# Nanobody variants against an ester cyclase from the Terrabacteria group

Target ester cyclase: MATLDHNKQTVIDFITQAFNDKQPADAVAKYVGPQYIQHDPQSPDGSAAFIQMANGFASQFPQLSIEIKRVIAEGDLVAAHILIHMTPEDRGMAGVEIYRLQDGKIVEHWNVLQPVPETAANANTMF

Starting nanobody (the binder; both chains are numbered sequentially): EVQLVESGGGLVQAGGSLRLSCVASGIEGGIGSMAWYRQPPGNERDWVATIFAGLALYADSVKGRFTVSRDNAKNTLYLQMNSLEPEDTATYYCWDIFLDIWGQGTLVTVSS

The predicted pose of the binder on its target:
Amino acid sequence: MATLDHNKQTVIDFITQAFNDKQPADAVAKYVGPQYIQHDPQSPDGSAAFIQMANGFASQFPQLSIEIKRVIAEGDLVAAHILIHMTPEDRGMAGVEIYRLQDGKIVEHWNVLQPVPETAANANTMF
Amino acid sequence: EVQLVESGGGLVQAGGSLRLSCVASGIEGGIGSMAWYRQPPGNERDWVATIFAGLALYADSVKGRFTVSRDNAKNTLYLQMNSLEPEDTATYYCWDIFLDIWGQGTLVTVSS
């Protein structure tokens, strides 16, 4: 498998296991390297903080799901365009999750998140 | 050391309003997500509201009556509670999801 395809699949599998399968500790053990450098200003650094956050959201929102709309990769970076549902009925949160991989493992993370608004100036959706 | 302190609870008649505050101290690097929970007498804690990345989410039992908000300059989470009902009687707690820390709670009693 080409390095870019492998890195894309790693990010897809990480997001799926951590959030959709509600197994963030197992996902970190499989897919995260020796570091998890976090750039989200609302999160402490490191994979332990990621695990705590993901478990906390799973506890509050047992039906939380993430839908991956598209994935792009270049060099050692992967960007995933996602839709987060906290409940099945909500309009959700749009996001772009950016990961850096080293030796096929996730080592660094950035994101931007935006609530899906009730109304929009066009009919194309955020996806 | 991070601490969460709730205040603003008290006795109120049904139909009344209260505003709860949760002041966070000792915070470094920001806090991303905060929640309100409540524990009715003799029952388990129930989720009330969460604020996450500018999104406010509510339990069905409080939608339209309660509003969660945050003042980042004061490191304070608020819960505005309107149209209170006796079923809202509980000790209210705030929770920081990333740090897994809870406040000590503030009691709200709603009389009929």

All structures, and all gains, losses and neutral effects described here, were computed rather than measured.

(1) Thr50 to Ser with Leu55 to Phe, both in binder CDR2, was classified as strongly affinity-reducing by prediction. Thr50 had hydrogen-bonded to target Gln60 and packed against target Phe61, while Leu55 had rested on target Met93. The variant could not be placed reliably on the target, so its contacts offered no explanation. The starting design remained the reference.

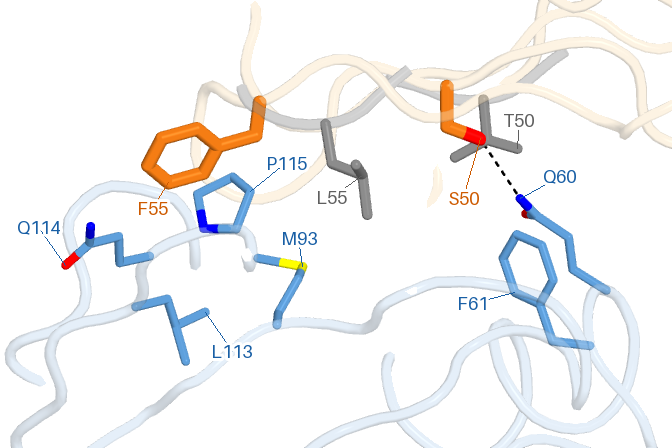
Thr50 to Ser and Leu55 to Phe near target Gln60, Phe61 and Met93, with old side chains gray, new ones orange and target residues blue. Dashes in these pictures mark polar contacts in a single prediction; the text goes by what most predictions agree on, which may be fewer bonds.

(2) The variant combining Leu57 to Phe (CDR2) and Trp95 to Tyr (CDR3) was predicted to bind more avidly than the reference. Binder Phe57 kept the leucine's contacts with target Phe61 and Met86. Tyr95 exchanged packing on the target helix at Gly56 and Gln60 for a hydrogen bond to target Gln52. Framework Tyr37 also replaced Trp47 as a hydrogen-bond partner of target Gln60. Either mutation could have contributed, and both were carried forward.

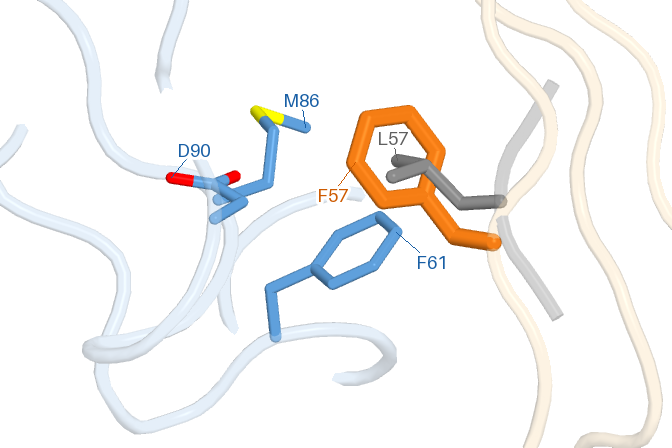
Leu57 to Phe beside target Phe61, Met86 and Asp90.

(3) Gly29 to Ser (CDR1) with Phe98 to Pro (CDR3) showed greatly reduced predicted binding. Gly29 had only grazed target Pro41, and serine made no stable contact. Phe98 had spanned target Gln42, Ser43, Met53 and Phe57, whereas proline reached only Pro44 and Met53. Losing the aromatic ring was a plausible but unisolated cause, and neither mutation was kept.

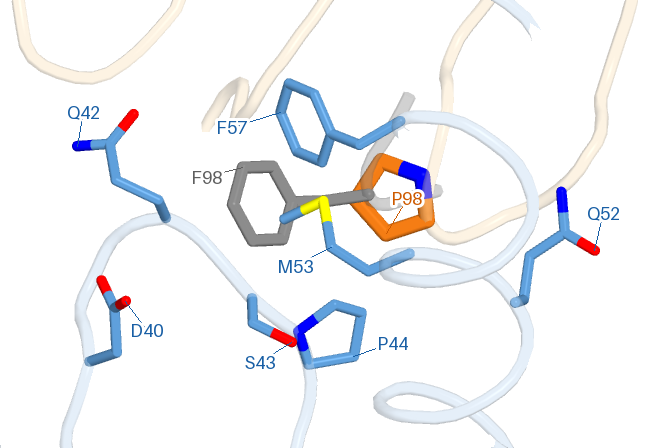
Phe98 to Pro among target Gln42, Ser43, Pro44, Met53 and Phe57.

(4) For Phe57 to Leu with Ile97 to Val (CDR3), the computed binding verdict was unfavorable. Leu57 still touched target Phe61 and Met86. Val97 preserved both the backbone hydrogen bond to target Gln52 and the packing on target Gly56 and Phe57. With the same partners retained, the smaller side chains may simply have filled the interface less well. The reference stood.

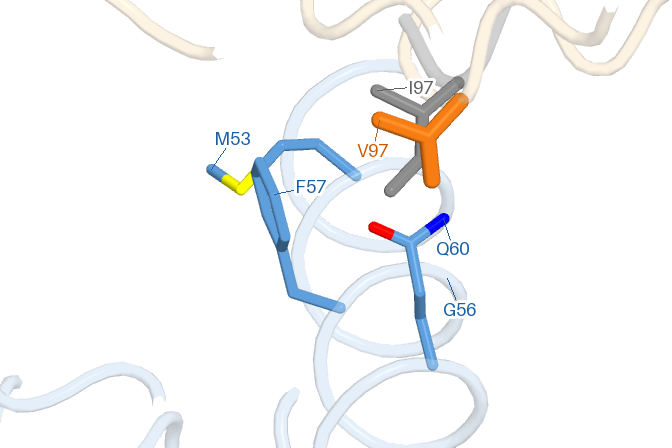
Ile97 to Val beside target Met53, Gly56, Phe57 and Gln60.

(5) Leu55 to Phe with Phe57 to Met was predicted to hurt binding severely. Phe55 added target Gly92 to the leucine's contacts with Met93 and Pro115, and Met57 stayed on target Phe61 and Met86. In CDR3, however, Tyr95 and the Ile97 backbone lost their hydrogen bonds to target Gln52, although the Phe98 backbone gained one. The CDR2 changes may have shifted the binder as a whole. Both were discarded.

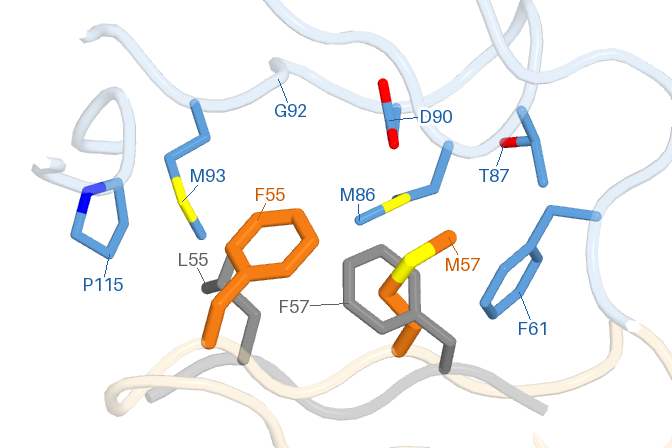
Leu55 to Phe and Phe57 to Met near target Phe61, Met86, Gly92, Met93 and Pro115.

(6) The estimated effect of Leu55 to Met with Ile97 to Leu was favorable. Met55 lay on target Met93 and Pro115, as leucine had. Leu97 still packed on target Gly56 and Phe57, without the backbone hydrogen bond to Gln52 in this model. These contacts did not explain the gain, though the reshaped hydrophobic side chains may have fitted more closely. The pair entered the reference.

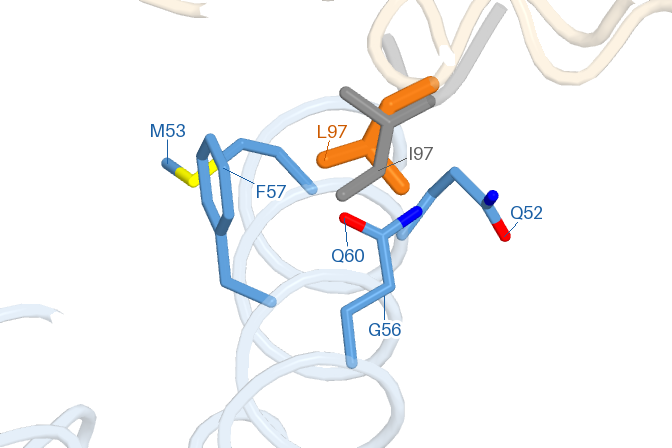
Ile97 to Leu beside target Gln52, Gly56 and Phe57.

(7) Phe52 to Asp with Phe57 to Ser, both in CDR2, was predicted to be strongly affinity-reducing. Binder Phe52 had contacted target Phe57, Met86, Met93 and Leu113, and binder Phe57 had covered target Phe61 and Met86. No dependable binding mode emerged for the variant. Small polar groups, one of them charged, were probably ill suited to this hydrophobic surface, and the pair was dropped.

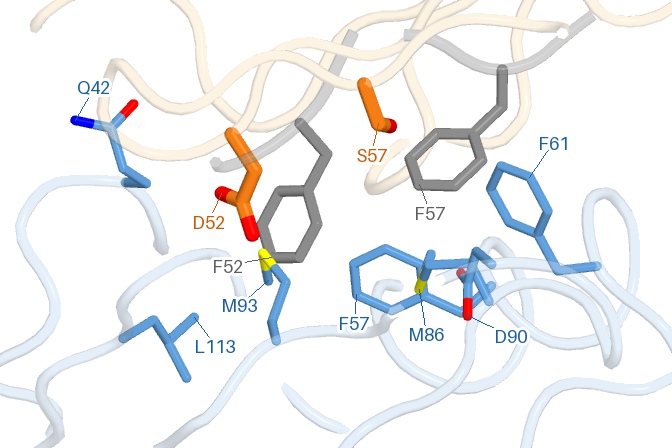
Phe52 to Asp and Phe57 to Ser near target Phe57, Phe61, Met86, Met93 and Leu113.

(8) The Ala53 to Tyr variant (CDR2) was expected to bind more avidly than the reference. Alanine had scarcely reached target Met93 and Pro115. Tyrosine packed on both, extended to target Leu113 and Gln42, and hydrogen-bonded to Gln42. Its ring apparently filled unused space over the target strands while offering a polar tip to the neighboring loop. This variant became the reference.

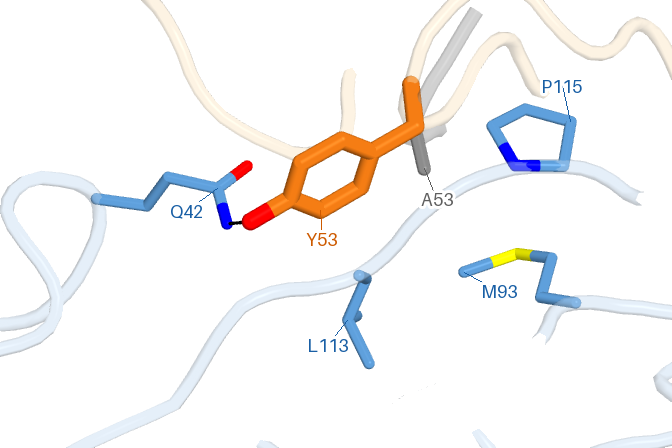
Ala53 to Tyr among target Gln42, Met93, Leu113 and Pro115.

(9) Tyr95 to Trp showed much weaker modelled binding and was not retained. The hydrogen bond to target Gln52 disappeared, and tryptophan only brushed Gln52 and Gln60. The framework hydrogen bond to target Gln60 passed from Tyr37 back to Trp47, and binder Tyr53 switched its bond from target Gln42 to Asp40. This isolated reversal suggested that Tyr95 had contributed to the gain in variant 2.

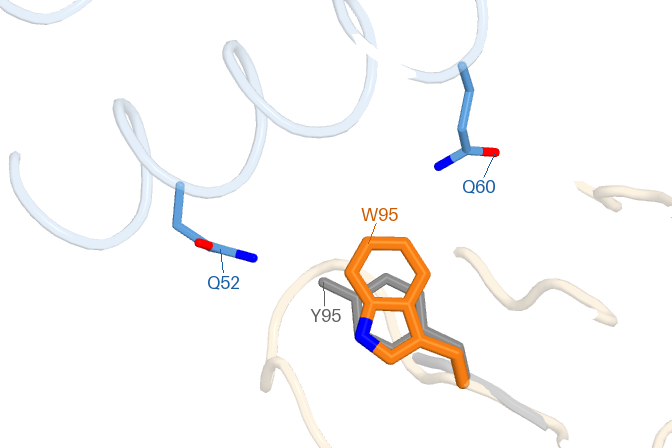
Tyr95 to Trp beside target Gln52 and Gln60.

(10) For Gly32 to Phe in CDR1, the predicted verdict was unfavorable. Phenylalanine packed against target Gln42, which glycine had hardly touched. However, binder Ser33 lost contact with target Phe57, and a Leu97 backbone hydrogen bond to target Gln52, seen in the current reference, was absent. The added bulk may have displaced neighboring contacts, and glycine was kept.

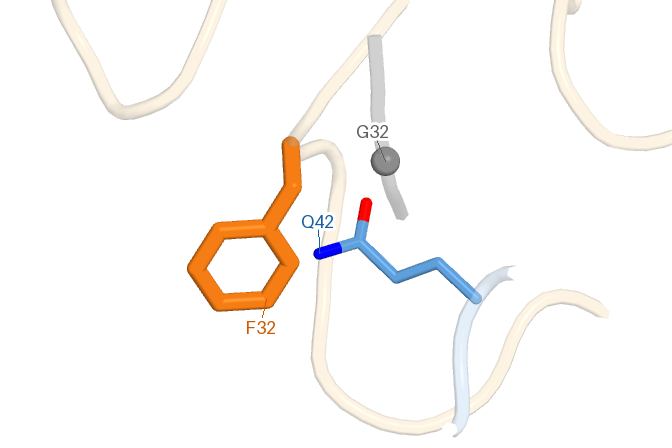
Gly32 to Phe beside target Gln42, with the old binder superimposed on the new pose.

(11) The Phe52 to Trp change was predicted to help binding. In the reference, phenylalanine packed on target Phe57 and Met93. Tryptophan also reached target Met86 and Leu113 and hydrogen-bonded to Gln42, while binder Leu97 gained contact with target Met53. The indole likely suited this site by combining a broad hydrophobic face with a hydrogen-bond donor. Trp52 was carried forward.

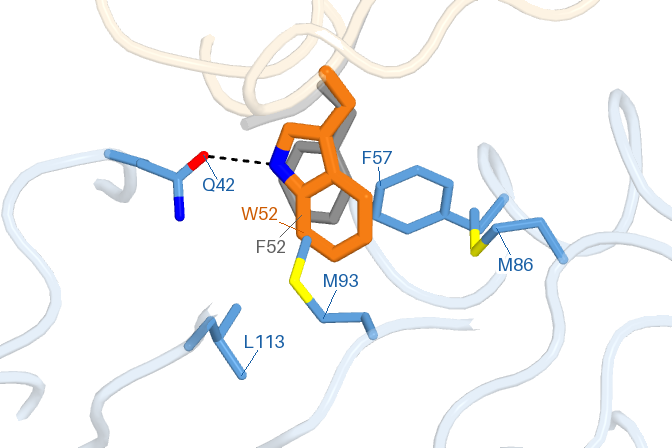
Phe52 to Trp among target Gln42, Phe57, Met86, Met93 and Leu113.

(12) The computed effect of Trp52 to Ile was strongly unfavorable. Isoleucine retained target Phe57 and Met86 but lost Met93, Leu113 and the hydrogen bond to Gln42. Binder Ile31 and Ser33 also lost packing on the target. Hydrophobicity alone seemed insufficient here, and Trp52 stayed.

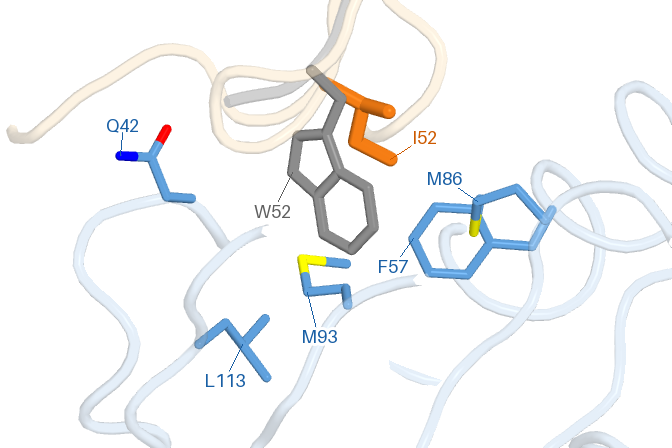
Trp52 to Ile among target Gln42, Phe57, Met86, Met93 and Leu113.

(13) Asp100 to Ser in CDR3 was classified as roughly affinity-neutral by prediction. Like aspartate, serine packed against and hydrogen-bonded to target Gln52, suggesting that the negative charge was dispensable. The reference kept Asp100.

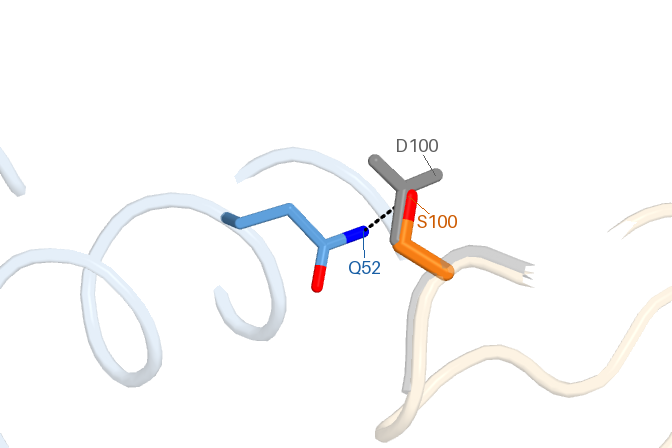
Asp100 to Ser beside target Gln52.

(14) The Asp100 to Leu variant was predicted to bind far less avidly than the reference and was set aside. Leucine still touched target Gln52 but made no hydrogen bond. Binder Ile31 and Ser33 lost packing, although some new CDR2 contacts appeared. Together with the serine result, this pointed to a preference for a small hydrogen-bonding side chain.

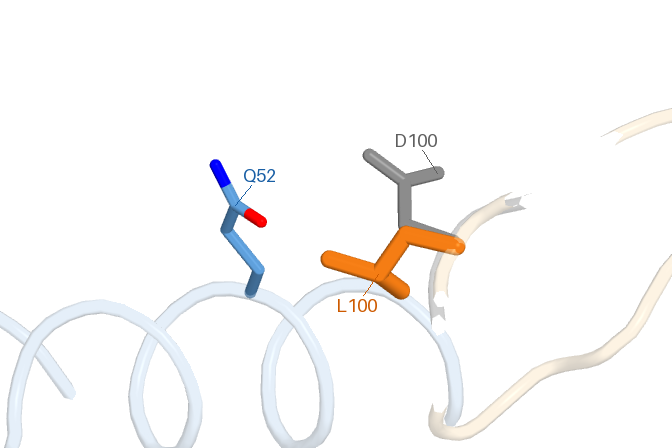
Asp100 to Leu beside target Gln52.

(15) Thr50 to Leu with Phe57 to Val showed sharply reduced predicted binding. Leu50 kept contact with target Phe61 but lost the hydrogen bond to Gln60. Valine only skimmed target Phe61, whereas binder Phe57 had packed on Phe61, Met86 and Asp90. Binder Trp52 also lost its bond to target Gln42. Either mutation could have been responsible, and neither was adopted.

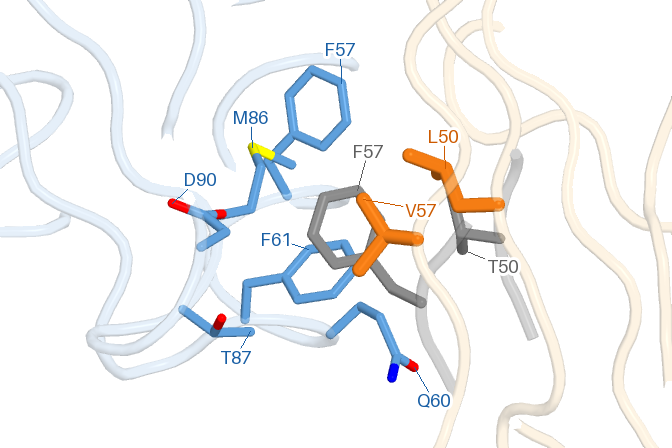
Thr50 to Leu and Phe57 to Val near target Gln60, Phe61, Met86 and Asp90.

(16) For Tyr95 to Asp, the modelled verdict was strongly unfavorable. Aspartate made no lasting target contact, so the hydrogen bond to target Gln52 was lost, as was packing by binder Ile31 and Ser33. With tryptophan also disfavored, the position seemed to depend on tyrosine's particular reach and hydroxyl placement. Tyr95 remained.

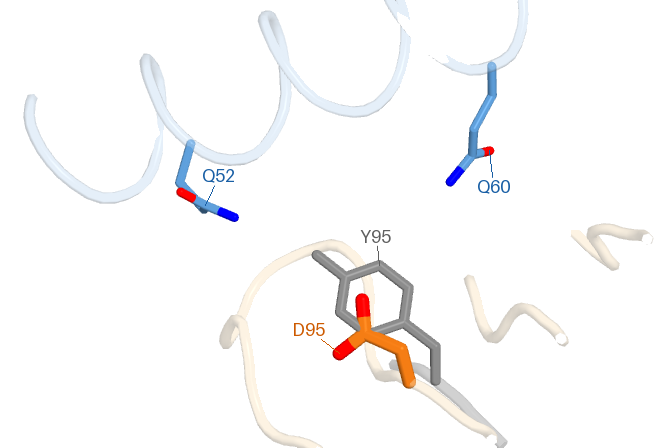
Tyr95 to Asp beside target Gln52 and Gln60.

(17) Leu97 to Thr with Phe98 to Leu was expected to hurt binding. Thr97 stayed on target Gly56 and Phe57 and gained a hydrogen bond to Gln60, but lost Met53. Leu98 kept target Gln42, Met53 and Phe57 but lost Ser43. Binder Ile31 lost its packing, and Trp52 its bond to target Gln42. The new polar contact apparently did not offset these losses, and the reference was unchanged.

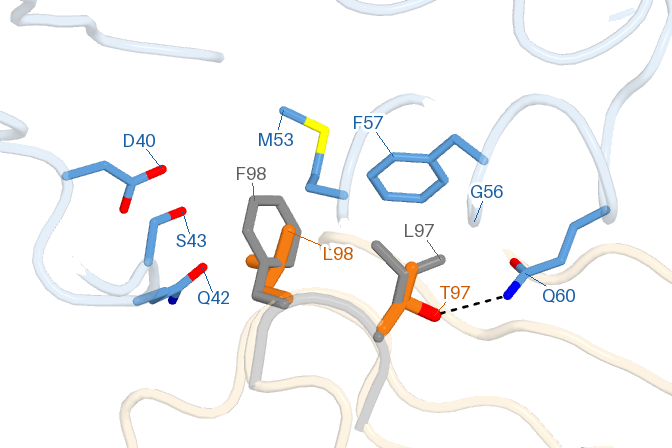
Leu97 to Thr and Phe98 to Leu near target Gln42, Ser43, Met53, Gly56, Phe57 and Gln60.

Variant 11 was the best design overall, with a confidently modelled interface and far better predicted binding than the start. It carried Phe52 to Trp, Ala53 to Tyr, Leu55 to Met, Leu57 to Phe, Trp95 to Tyr and Ile97 to Leu.

Final sequence: EVQLVESGGGLVQAGGSLRLSCVASGIEGGIGSMAWYRQPPGNERDWVATIWYGMAFYADSVKGRFTVSRDNAKNTLYLQMNSLEPEDTATYYCYDLFLDIWGQGTLVTVSS

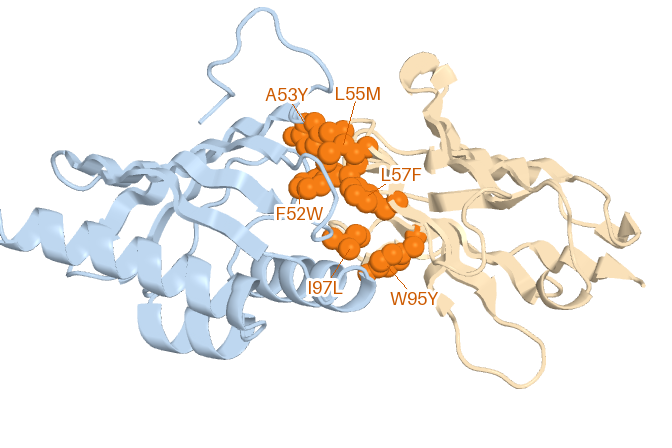
The final complex, with the target pale blue, the binder pale orange and side chains differing from the start as orange spheres.

The predictions favored broad hydrophobic coverage of the target, with hydrogen bonds to its glutamines. In binder CDR2, they favored Trp52 over target Phe57, Met86, Met93 and Leu113, bonding to Gln42, and Tyr53 over target Met93, Leu113 and Pro115. Binder Met55 on target Met93 and Pro115, and binder Phe57 on target Phe61 and Met86, completed this surface. In CDR3, Leu97 and Phe98 covered target Met53 and Phe57. The preferences at binder positions 55, 57, 97 and 98 were less certain because they came only from paired mutations.

Along the target helix, the predictions favored binder Tyr95 and a small polar residue at position 100, aspartate or serine, facing Gln52. Binder Tyr37 and Thr50 supplied hydrogen bonds to target Gln60. The single mutations argued against isoleucine at binder position 52, tryptophan or aspartate at 95, leucine at 100 and phenylalanine at 32. More tentatively, the paired mutations argued against phenylalanine at 55, replacing Thr50, and exchanging the aromatic residues at 52, 57 or 98 for smaller or polar ones.